# Fitting a nanobody to a PhoP family regulator

How does a binder hold a surface where greasy side chains lie beside charged groups and exposed backbone? It must cover the nonpolar parts without crowding them or leaving polar groups stranded away from water. A bacterial PhoP family transcriptional regulator poses this problem, with a site built largely from helices and loops, and the binder here is a nanobody.

Target sequence: MSLSPTEFTLLRYFVINAGTVLSKPKILDHVWRYDFGGDVNVVESYVSYLRRKIDTGEKRLLHTLRGVGYVLREPR

Starting nanobody: EVQLVESGGGLVQPGGSLRLSCAASGSTSSALFMAWYRQAPGKGRELVAGILSTGFTFYADSVKGRFTISRDNAKNTLYLQMNSLRPEDTAVYYCAFLVFDPYSDSNYIYWGQGTLVTVSS

The predicted pose of the binder on its target:
């Protein structure tokens, strides 16, 4: 299973910021340039696509903090 | 502390193959992410291939289908098998480990010294 170019860019951004909670607007600005014209809902969709590919087992790396954003980290 | 030592670089003709190794010492059991990066002359360092602690592997589009990343946990070694090499693959290749330290609650990235791969006829 492979990542699309957007999914690759998204995962790269999470890895660089591992352990740091990233807000949806921050992710949008970094992964989708300002001329994209979309909203934060695209971030939710691509986080879901990425999660389906990288978190297929019992060990989960991509976590949602409701109302705050997302973080890539080892489970506690 | 984690120390990384790359090896396996060299001069190879187009279409050839090389296998890079990255021997890790120290505590790597908490490695979230292990990867190969490369830096061609005059360019920035770019992610080539990575493997997550879950075993999920991923590749830059430019190397997909030609390169394979793998890890031998018993030998604590990260590998990059590079097939069908092209002149544009010429670069210094670096391994990187992103390791979580529970005492500081922080992630630290460790880099190797780099190994040169030259693809030329």
């Amino acid at each position: 299973m492979s990542l699309s170019p957007t999914e690759f860019t998204l995962l790269r951004y999470f890895v660089i910021n591992a352990g740091t909670v990233l807000s949806k607007p921050k992710i949008l600005d970094h992964v989708w340039r300002y001329d994209f014209g979309g909203d934060v809902n695209v971030v939710e969709s691509y986080v879901s696509y990425l999660r389906r590919k990288i978190d297929t087992g019992e060990k989960r790396l991509l976590h949602t903090l409701r109302g705050v954003g997302y973080v890539l980290r080892e489970p506690r | 502390e984690v120390q990384l030592v790359e090896s396996g670089g060299g001069l190879v003709q187009p279409g050839g193959s090389l296998r890079l190794s990255c021997a890790a010492s120290g505590s790597t059991s908490s490695a979230l992410f292990m990867a190969w990066y490369r830096q061609a002359p005059g360019k920035g360092r770019e992610l080539v291939a990575g493997i997550l602690s879950t075993g999920f592997t991923f590749y830059a589009d430019s190397v997909k289908g030609r390169f394979t990343i793998s890890r031998d946990n018993a030998k604590n070694t990260l590998y990059l098998q590079m097939n069908s090499l092209r002149p544009e693959d010429t670069a210094v290749y670096y391994c990187a480990f992103l390791v979580f330290d529970p005492y500081s609650d922080s992630n630290y990235i460790y880099w190797g010294q780099g190994t040169l791969v030259t693809v030329s006829s």

Residues are numbered sequentially along each chain, not by an antibody scheme. All structures and effects described here are model predictions, untested by experiment.

At the start, the nanobody's CDR2 loop lays L52, F56 and F58 over a mostly nonpolar patch that includes target L3, F8, L11, I54 and L61. In CDR1, L32 rests against target L61, L72, R73 and E74, while CDR3 reaches target A18 and R76. Each variant mutates the current lead, meaning the best design so far, and is compared with it.

## S30G and I109H

Predicted affinity increases greatly with S30G in CDR1 and I109H in CDR3. Binder position 30 has no steady target contact before or after, while H109 brushes target V15 and I16, which isoleucine did not. Such light contact hardly explains the gain, and neither mutation can be credited alone. Both enter the current lead.

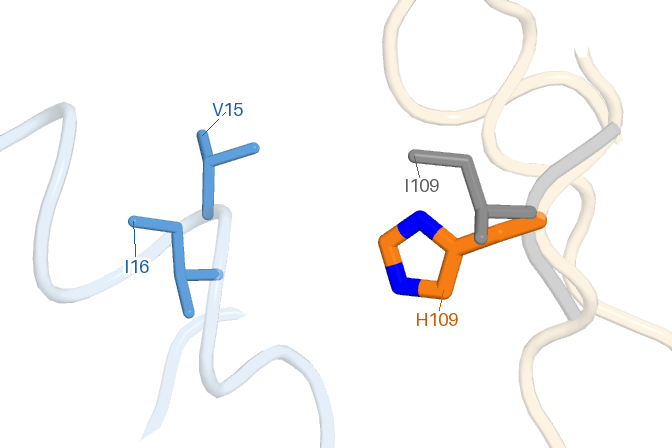
I109H beside target V15 and I16, with the old side chain gray, the new one orange and target residues blue. In every panel, a dashed line is a polar contact in that particular model; the description keeps to bonds found in a majority of the models.

## F33A and H109N

Combining F33A in CDR1 with H109N decreases predicted affinity. The binder's F33 ring lay against target V15, which alanine only grazes, and N109 loses the histidine's light contacts. Either loss could matter, and both mutations are dropped.

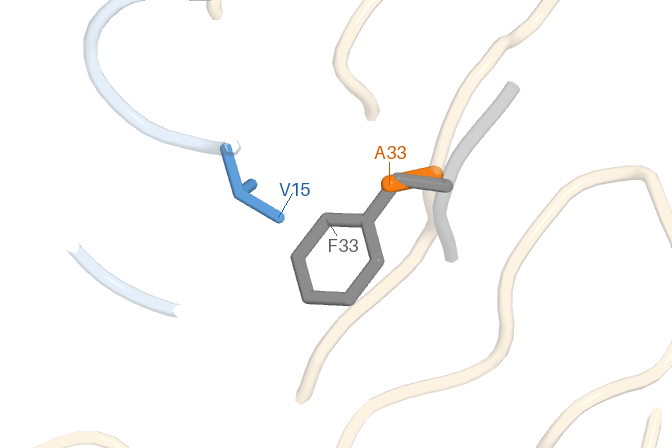
F33A and target V15.

## A31L

A31L, in CDR1, causes a large decrease in predicted affinity. Alanine and leucine both just skim target E74, so the contacts offer no explanation. The larger side chain may disturb the loop that positions binder L32.

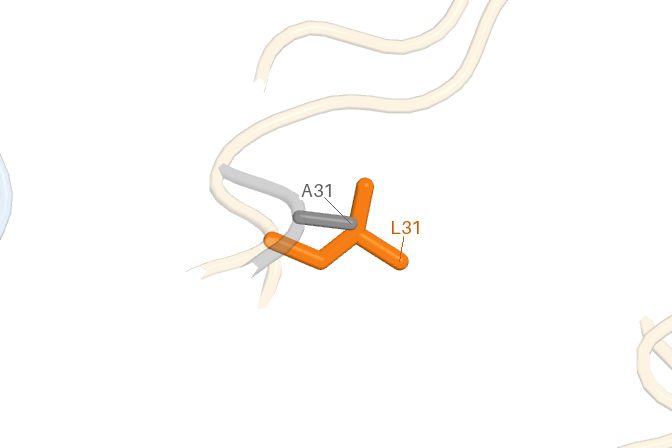
A31L, with no target residue near enough to draw.

## F33A and Y103A

With F33A and the CDR3 mutation Y103A, predicted affinity holds about level. Contact with target V15 again thins, and binder position 103 has no steady partner either way. The ring at 33 may be dispensable, which casts suspicion on H109N in the earlier pair. The current lead stays.

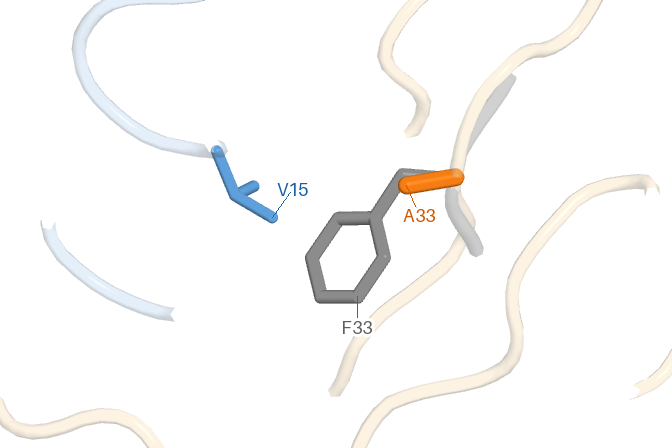
F33A next to target V15.

## S53N

Predicted affinity decreases sharply with S53N in CDR2. Asparagine keeps the serine's hydrogen bond to target E74, but binder L32 stops packing against that glutamate. The longer side chain may preserve its own bond at a neighbor's expense.

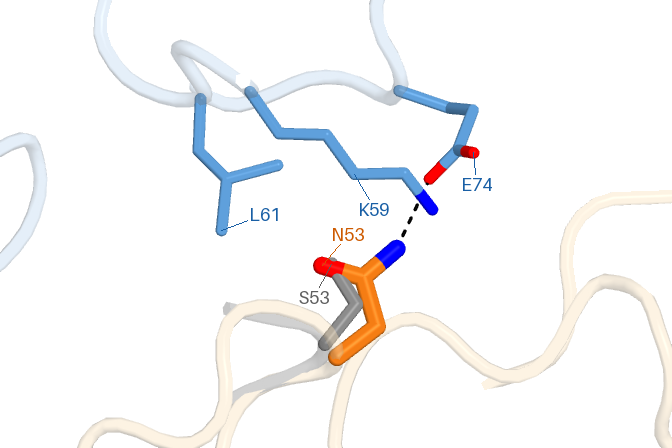
S53N among target K59, L61 and E74.

## S53G and T57Y

The CDR2 pair S53G and T57Y greatly decreases predicted affinity. Glycine removes the hydroxyl that bonded to target E74, and tyrosine adds bulk where threonine grazed target M1. The binder can no longer be placed with confidence, so its new contacts are unknown.

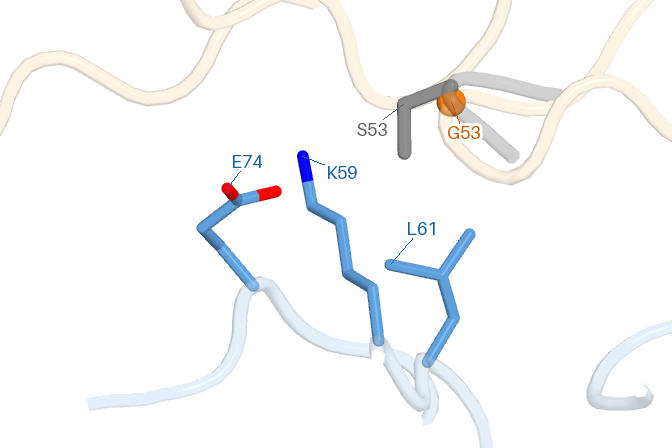
S53G with target K59, L61 and E74.

## N107Y

N107Y, in CDR3, increases predicted affinity. Asparagine touched target A18 and hydrogen-bonded to its backbone. Tyrosine gives up that bond but spreads across target A18, G19 and R73 and bonds to the backbone of E74.

A flat ring can lie close against small residues and along an arginine side chain, while its polar tip reaches farther. That combination plausibly explains the gain, and Y107 joins the current lead.

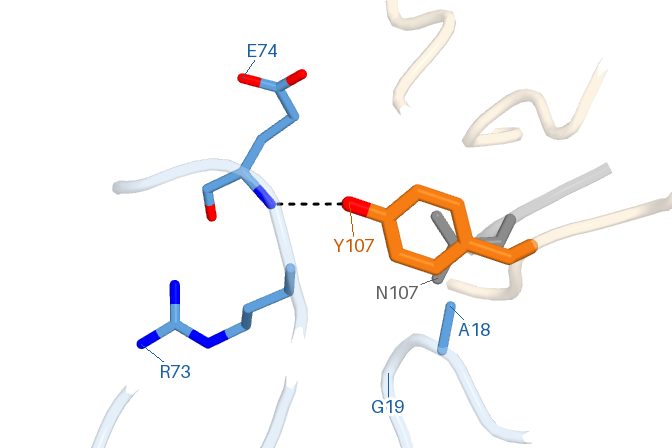
N107Y against target A18, G19, R73 and E74.

## L52A and Y107S

A large decrease in predicted affinity follows L52A in CDR2 together with Y107S. The binder's L52 covered target I54 and L61, whereas alanine only skims L61, and S107 holds no steady contact.

The interface also shifts. Binder F33 picks up target L11, L61 and L72 as L32 leaves the latter two, and binder S53 loses its bond to target E74. The new packing evidently fails to compensate.

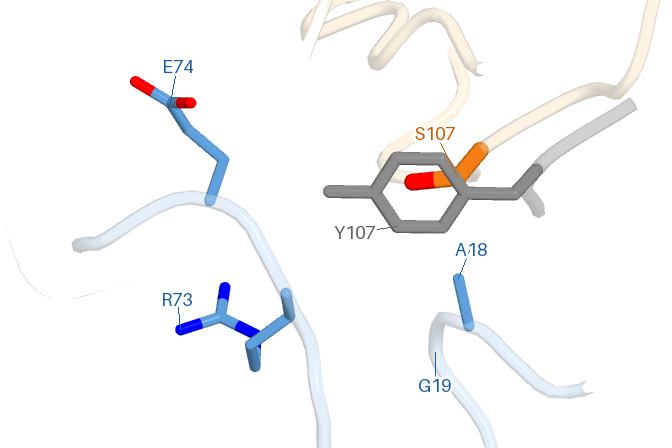
Y107S near target A18, G19, R73 and E74.

## T54F and Y107W

Pairing T54F in CDR2 with Y107W decreases predicted affinity steeply. Larger aromatics replace both the threonine resting on target K59 and L61 and the tyrosine covering target A18, G19 and R73. Crowding is possible, but the modelled pose is too uncertain to show it.

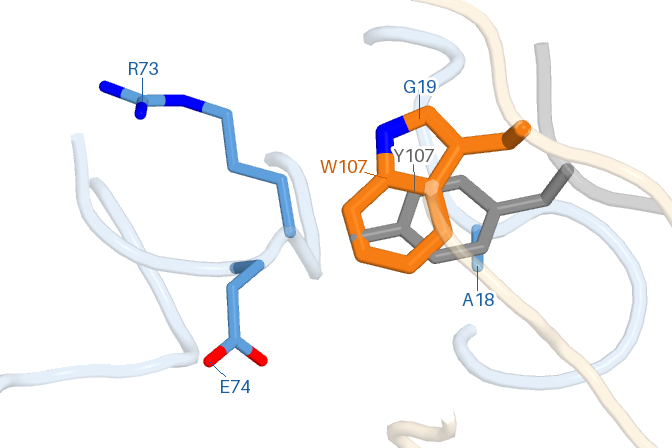
Y107W with target A18, G19, R73 and E74.

## S53R and Y107R

Predicted affinity decreases heavily with S53R and Y107R. Binder R53 forms a salt bridge with target E74, replacing the serine's hydrogen bonds to E74 and, in the current lead, K59. Binder R107 shifts to target N17 and A18, bonding to the A18 backbone, while binder F100 takes over the tyrosine's patch.

Meanwhile, binder L32, T54 and A60 lose their packing on target E74, K59 and F8, respectively. A salt bridge need not repay disruption around it.

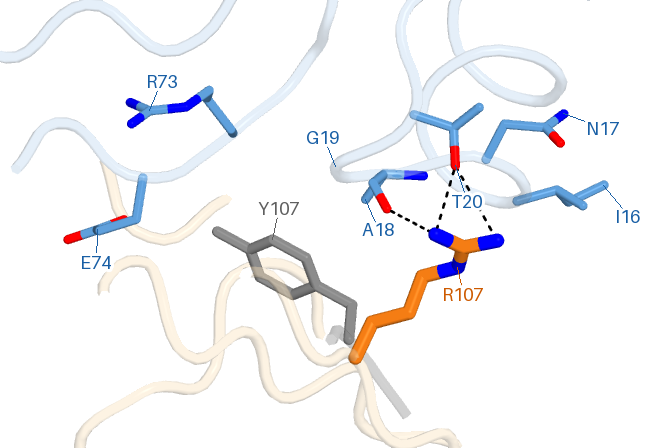
Y107R beside target N17, A18, G19, R73 and E74.

## F58W and Y107E

F58W in CDR2 plus Y107E gives a large decrease in predicted affinity. Tryptophan covers the same target L3, F8 and L11 as phenylalanine, while glutamate trades the tyrosine's contacts for a salt bridge to target R76.

Some contacts appear elsewhere, but the binder's framework residues A60 and K64 let go of target F8 and L3. An exposed charge pair, competing with water, is probably a poor substitute for ring packing.

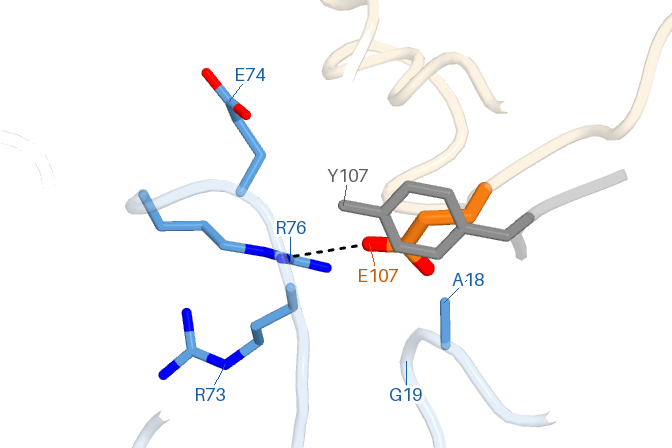
Y107E with target A18, G19, R73, E74 and R76.

## F33A and L98V

Predicted affinity increases when F33A is joined by L98V in CDR3. Binder A33 still packs against target V15, while V98 only brushes V15 and A18, where leucine sat firmly. Binder H109 now packs against target I16 and hydrogen-bonds to its backbone.

Trimming these side chains may let the histidine settle closer. Since F33A brought no gain in its other pairings, L98V or the combination may be responsible. Both pass into the current lead.

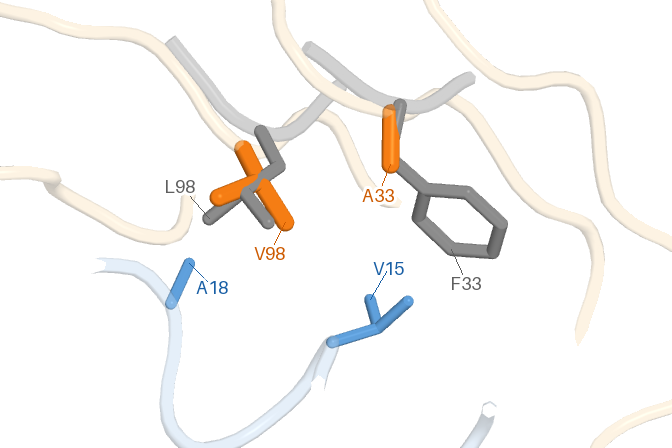
L98V and F33A beside target V15 and A18.

## T54N

T54N leaves predicted affinity essentially unchanged. Asparagine retains the threonine's packing on target K59 and L61 and adds hydrogen bonds to the backbone of target I54 and K59. These may merely replace bonds to water. The current lead keeps threonine.

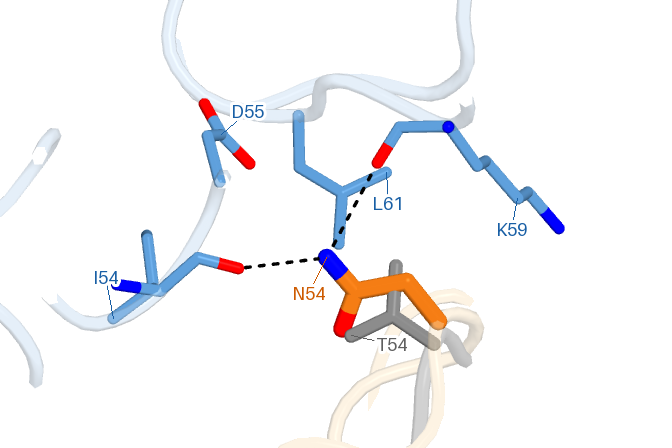
T54N among target I54, D55, K59 and L61.

## T28I and Y107K

Together, T28I in CDR1 and Y107K decrease predicted affinity. Binder position 28 makes no steady target contact in either form. Lysine bonds to target T20 but abandons the tyrosine's patch, which binder F100 partly fills at target G19 and R73. Losing the ring is the likelier cause, though it is not isolated here.

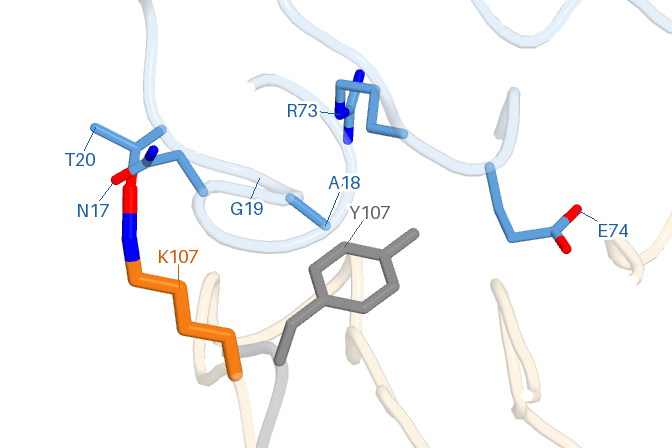
Y107K near target A18, G19, T20, R73 and E74.

## F58W and Y107W

For F58W with Y107W, predicted affinity decreases. Binder W58 adds target V15 to its contacts, and W107 still covers target A18, G19 and R73. However, the bond from 107 to the target E74 backbone disappears, as does that from binder S53 to target K59. Larger rings may gain coverage while misaligning polar partners.

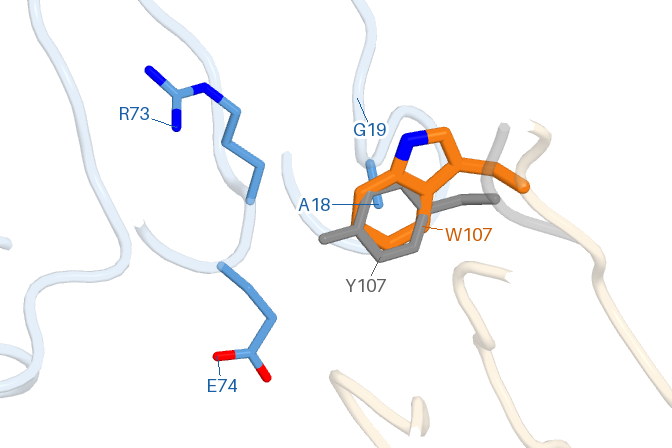
Y107W over target A18, G19, R73 and E74.

## Y107H

Predicted affinity stays about the same with Y107H. Histidine reproduces the packing on target A18, G19 and R73 and the bond to the E74 backbone. Binder D105 gains salt bridges to target R73 and R76, while binder H109 loses its bond to target I16. Another polar ring thus seems to serve, though the current lead retains tyrosine.

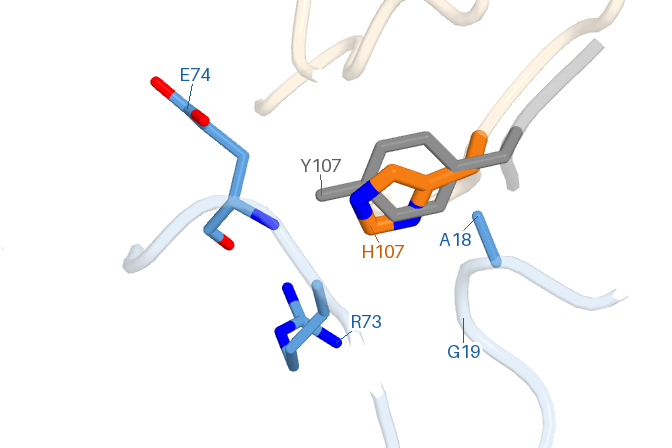
Y107H against target A18, G19, R73 and E74.

## F100Y and P102R

The CDR3 mutations F100Y and P102R make little difference to predicted affinity. Neither original residue holds a steady target contact. Afterward, binder Y100 just grazes target R76 and R102 has no steady partner, consistent with peripheral positions. Neither is kept.

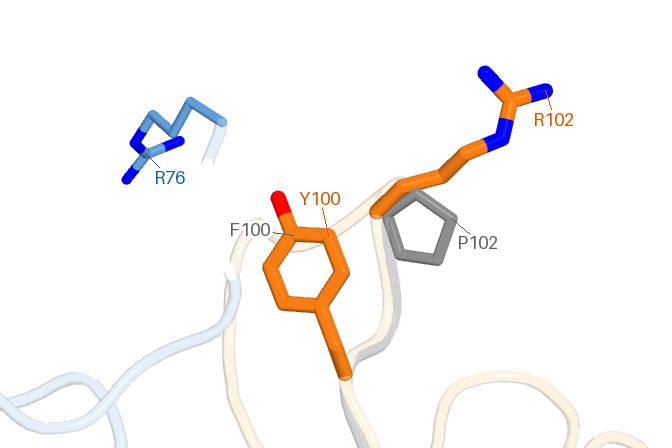
F100Y and P102R, with target R76.

## Y107S

On its own, Y107S decreases predicted affinity. Serine bonds to the backbone of target A18 but gives up the tyrosine's packing and its bond to target E74. Binder F100 moves onto target R73 and E74, and binder D105 pairs with R73, without making up the loss. This supports the idea that the ring itself contributes.

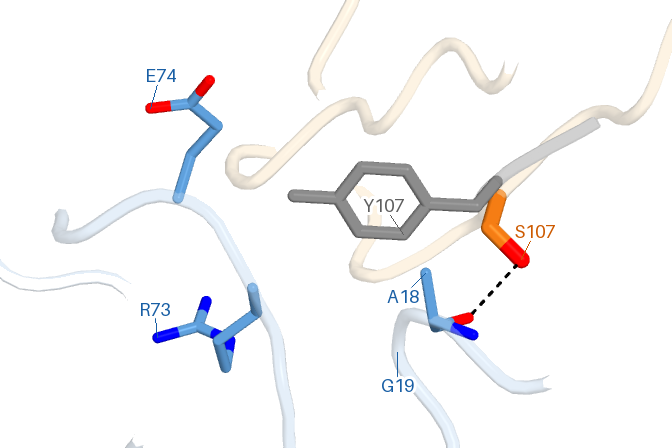
Y107S beside target A18, G19, R73 and E74.

## S53T

S53T has no clear effect on predicted affinity. Threonine packs against target L61 in place of the serine's bonds to target K59 and E74, while binder Y107 gains a hydrogen bond to E74. Given the S53N result, compact size may matter more here than any particular bond. Serine stays.

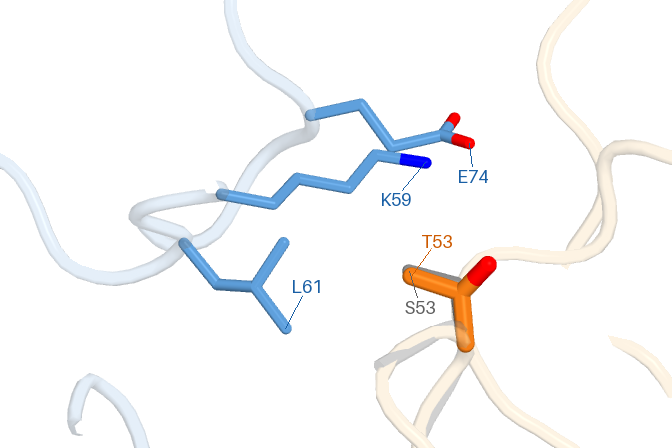
S53T among target K59, L61 and E74.

## What this target wants from a binder

The best design carries S30G, F33A, L98V, N107Y and I109H. Its predicted affinity is far higher than that of the starting nanobody, and its interface is modelled with confidence.

Final nanobody: EVQLVESGGGLVQPGGSLRLSCAASGSTSGALAMAWYRQAPGKGRELVAGILSTGFTFYADSVKGRFTISRDNAKNTLYLQMNSLRPEDTAVYYCAFVVFDPYSDSYYHYWGQGTLVTVSS

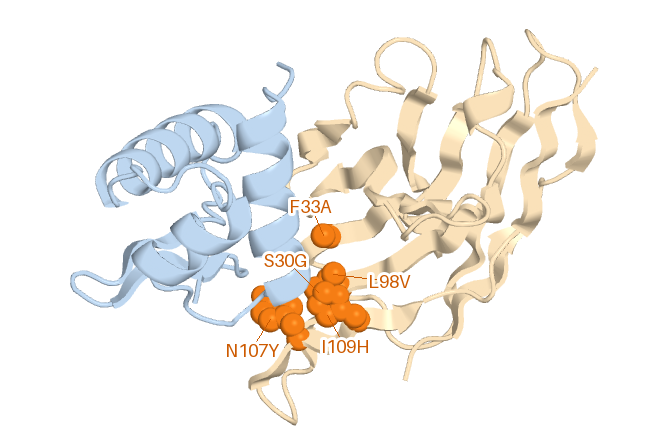
The final complex, with the target pale blue, the binder pale orange and side chains that differ from the start as orange spheres.

The predictions favor keeping a hydrophobic core: binder L32 against target L61 and L72, binder L52 and F56 around target I54, and binder F58 and framework L47 around target F8. This advice rests mainly on modelled contacts, since none of these positions was mutated alone.

At binder position 107, they favor a ring with a polar group, tyrosine or histidine, that covers target A18, G19 and R73 and bonds to the E74 backbone. Near target V15 and I16, they favor small A33 and V98 alongside H109, best treated as a set. Binder position 53 suits a compact serine or threonine, and 54 accepts threonine or asparagine.

The predictions argue against leucine at binder position 31, longer side chains at 53 and serine at 107. Charged residues at 107, tryptophan at 58 or 107, phenylalanine at 54 and alanine at 52 also fare poorly, though only in paired mutations. Across this site, a new hydrogen bond or salt bridge is no assurance of higher predicted affinity, especially when the surrounding packing suffers.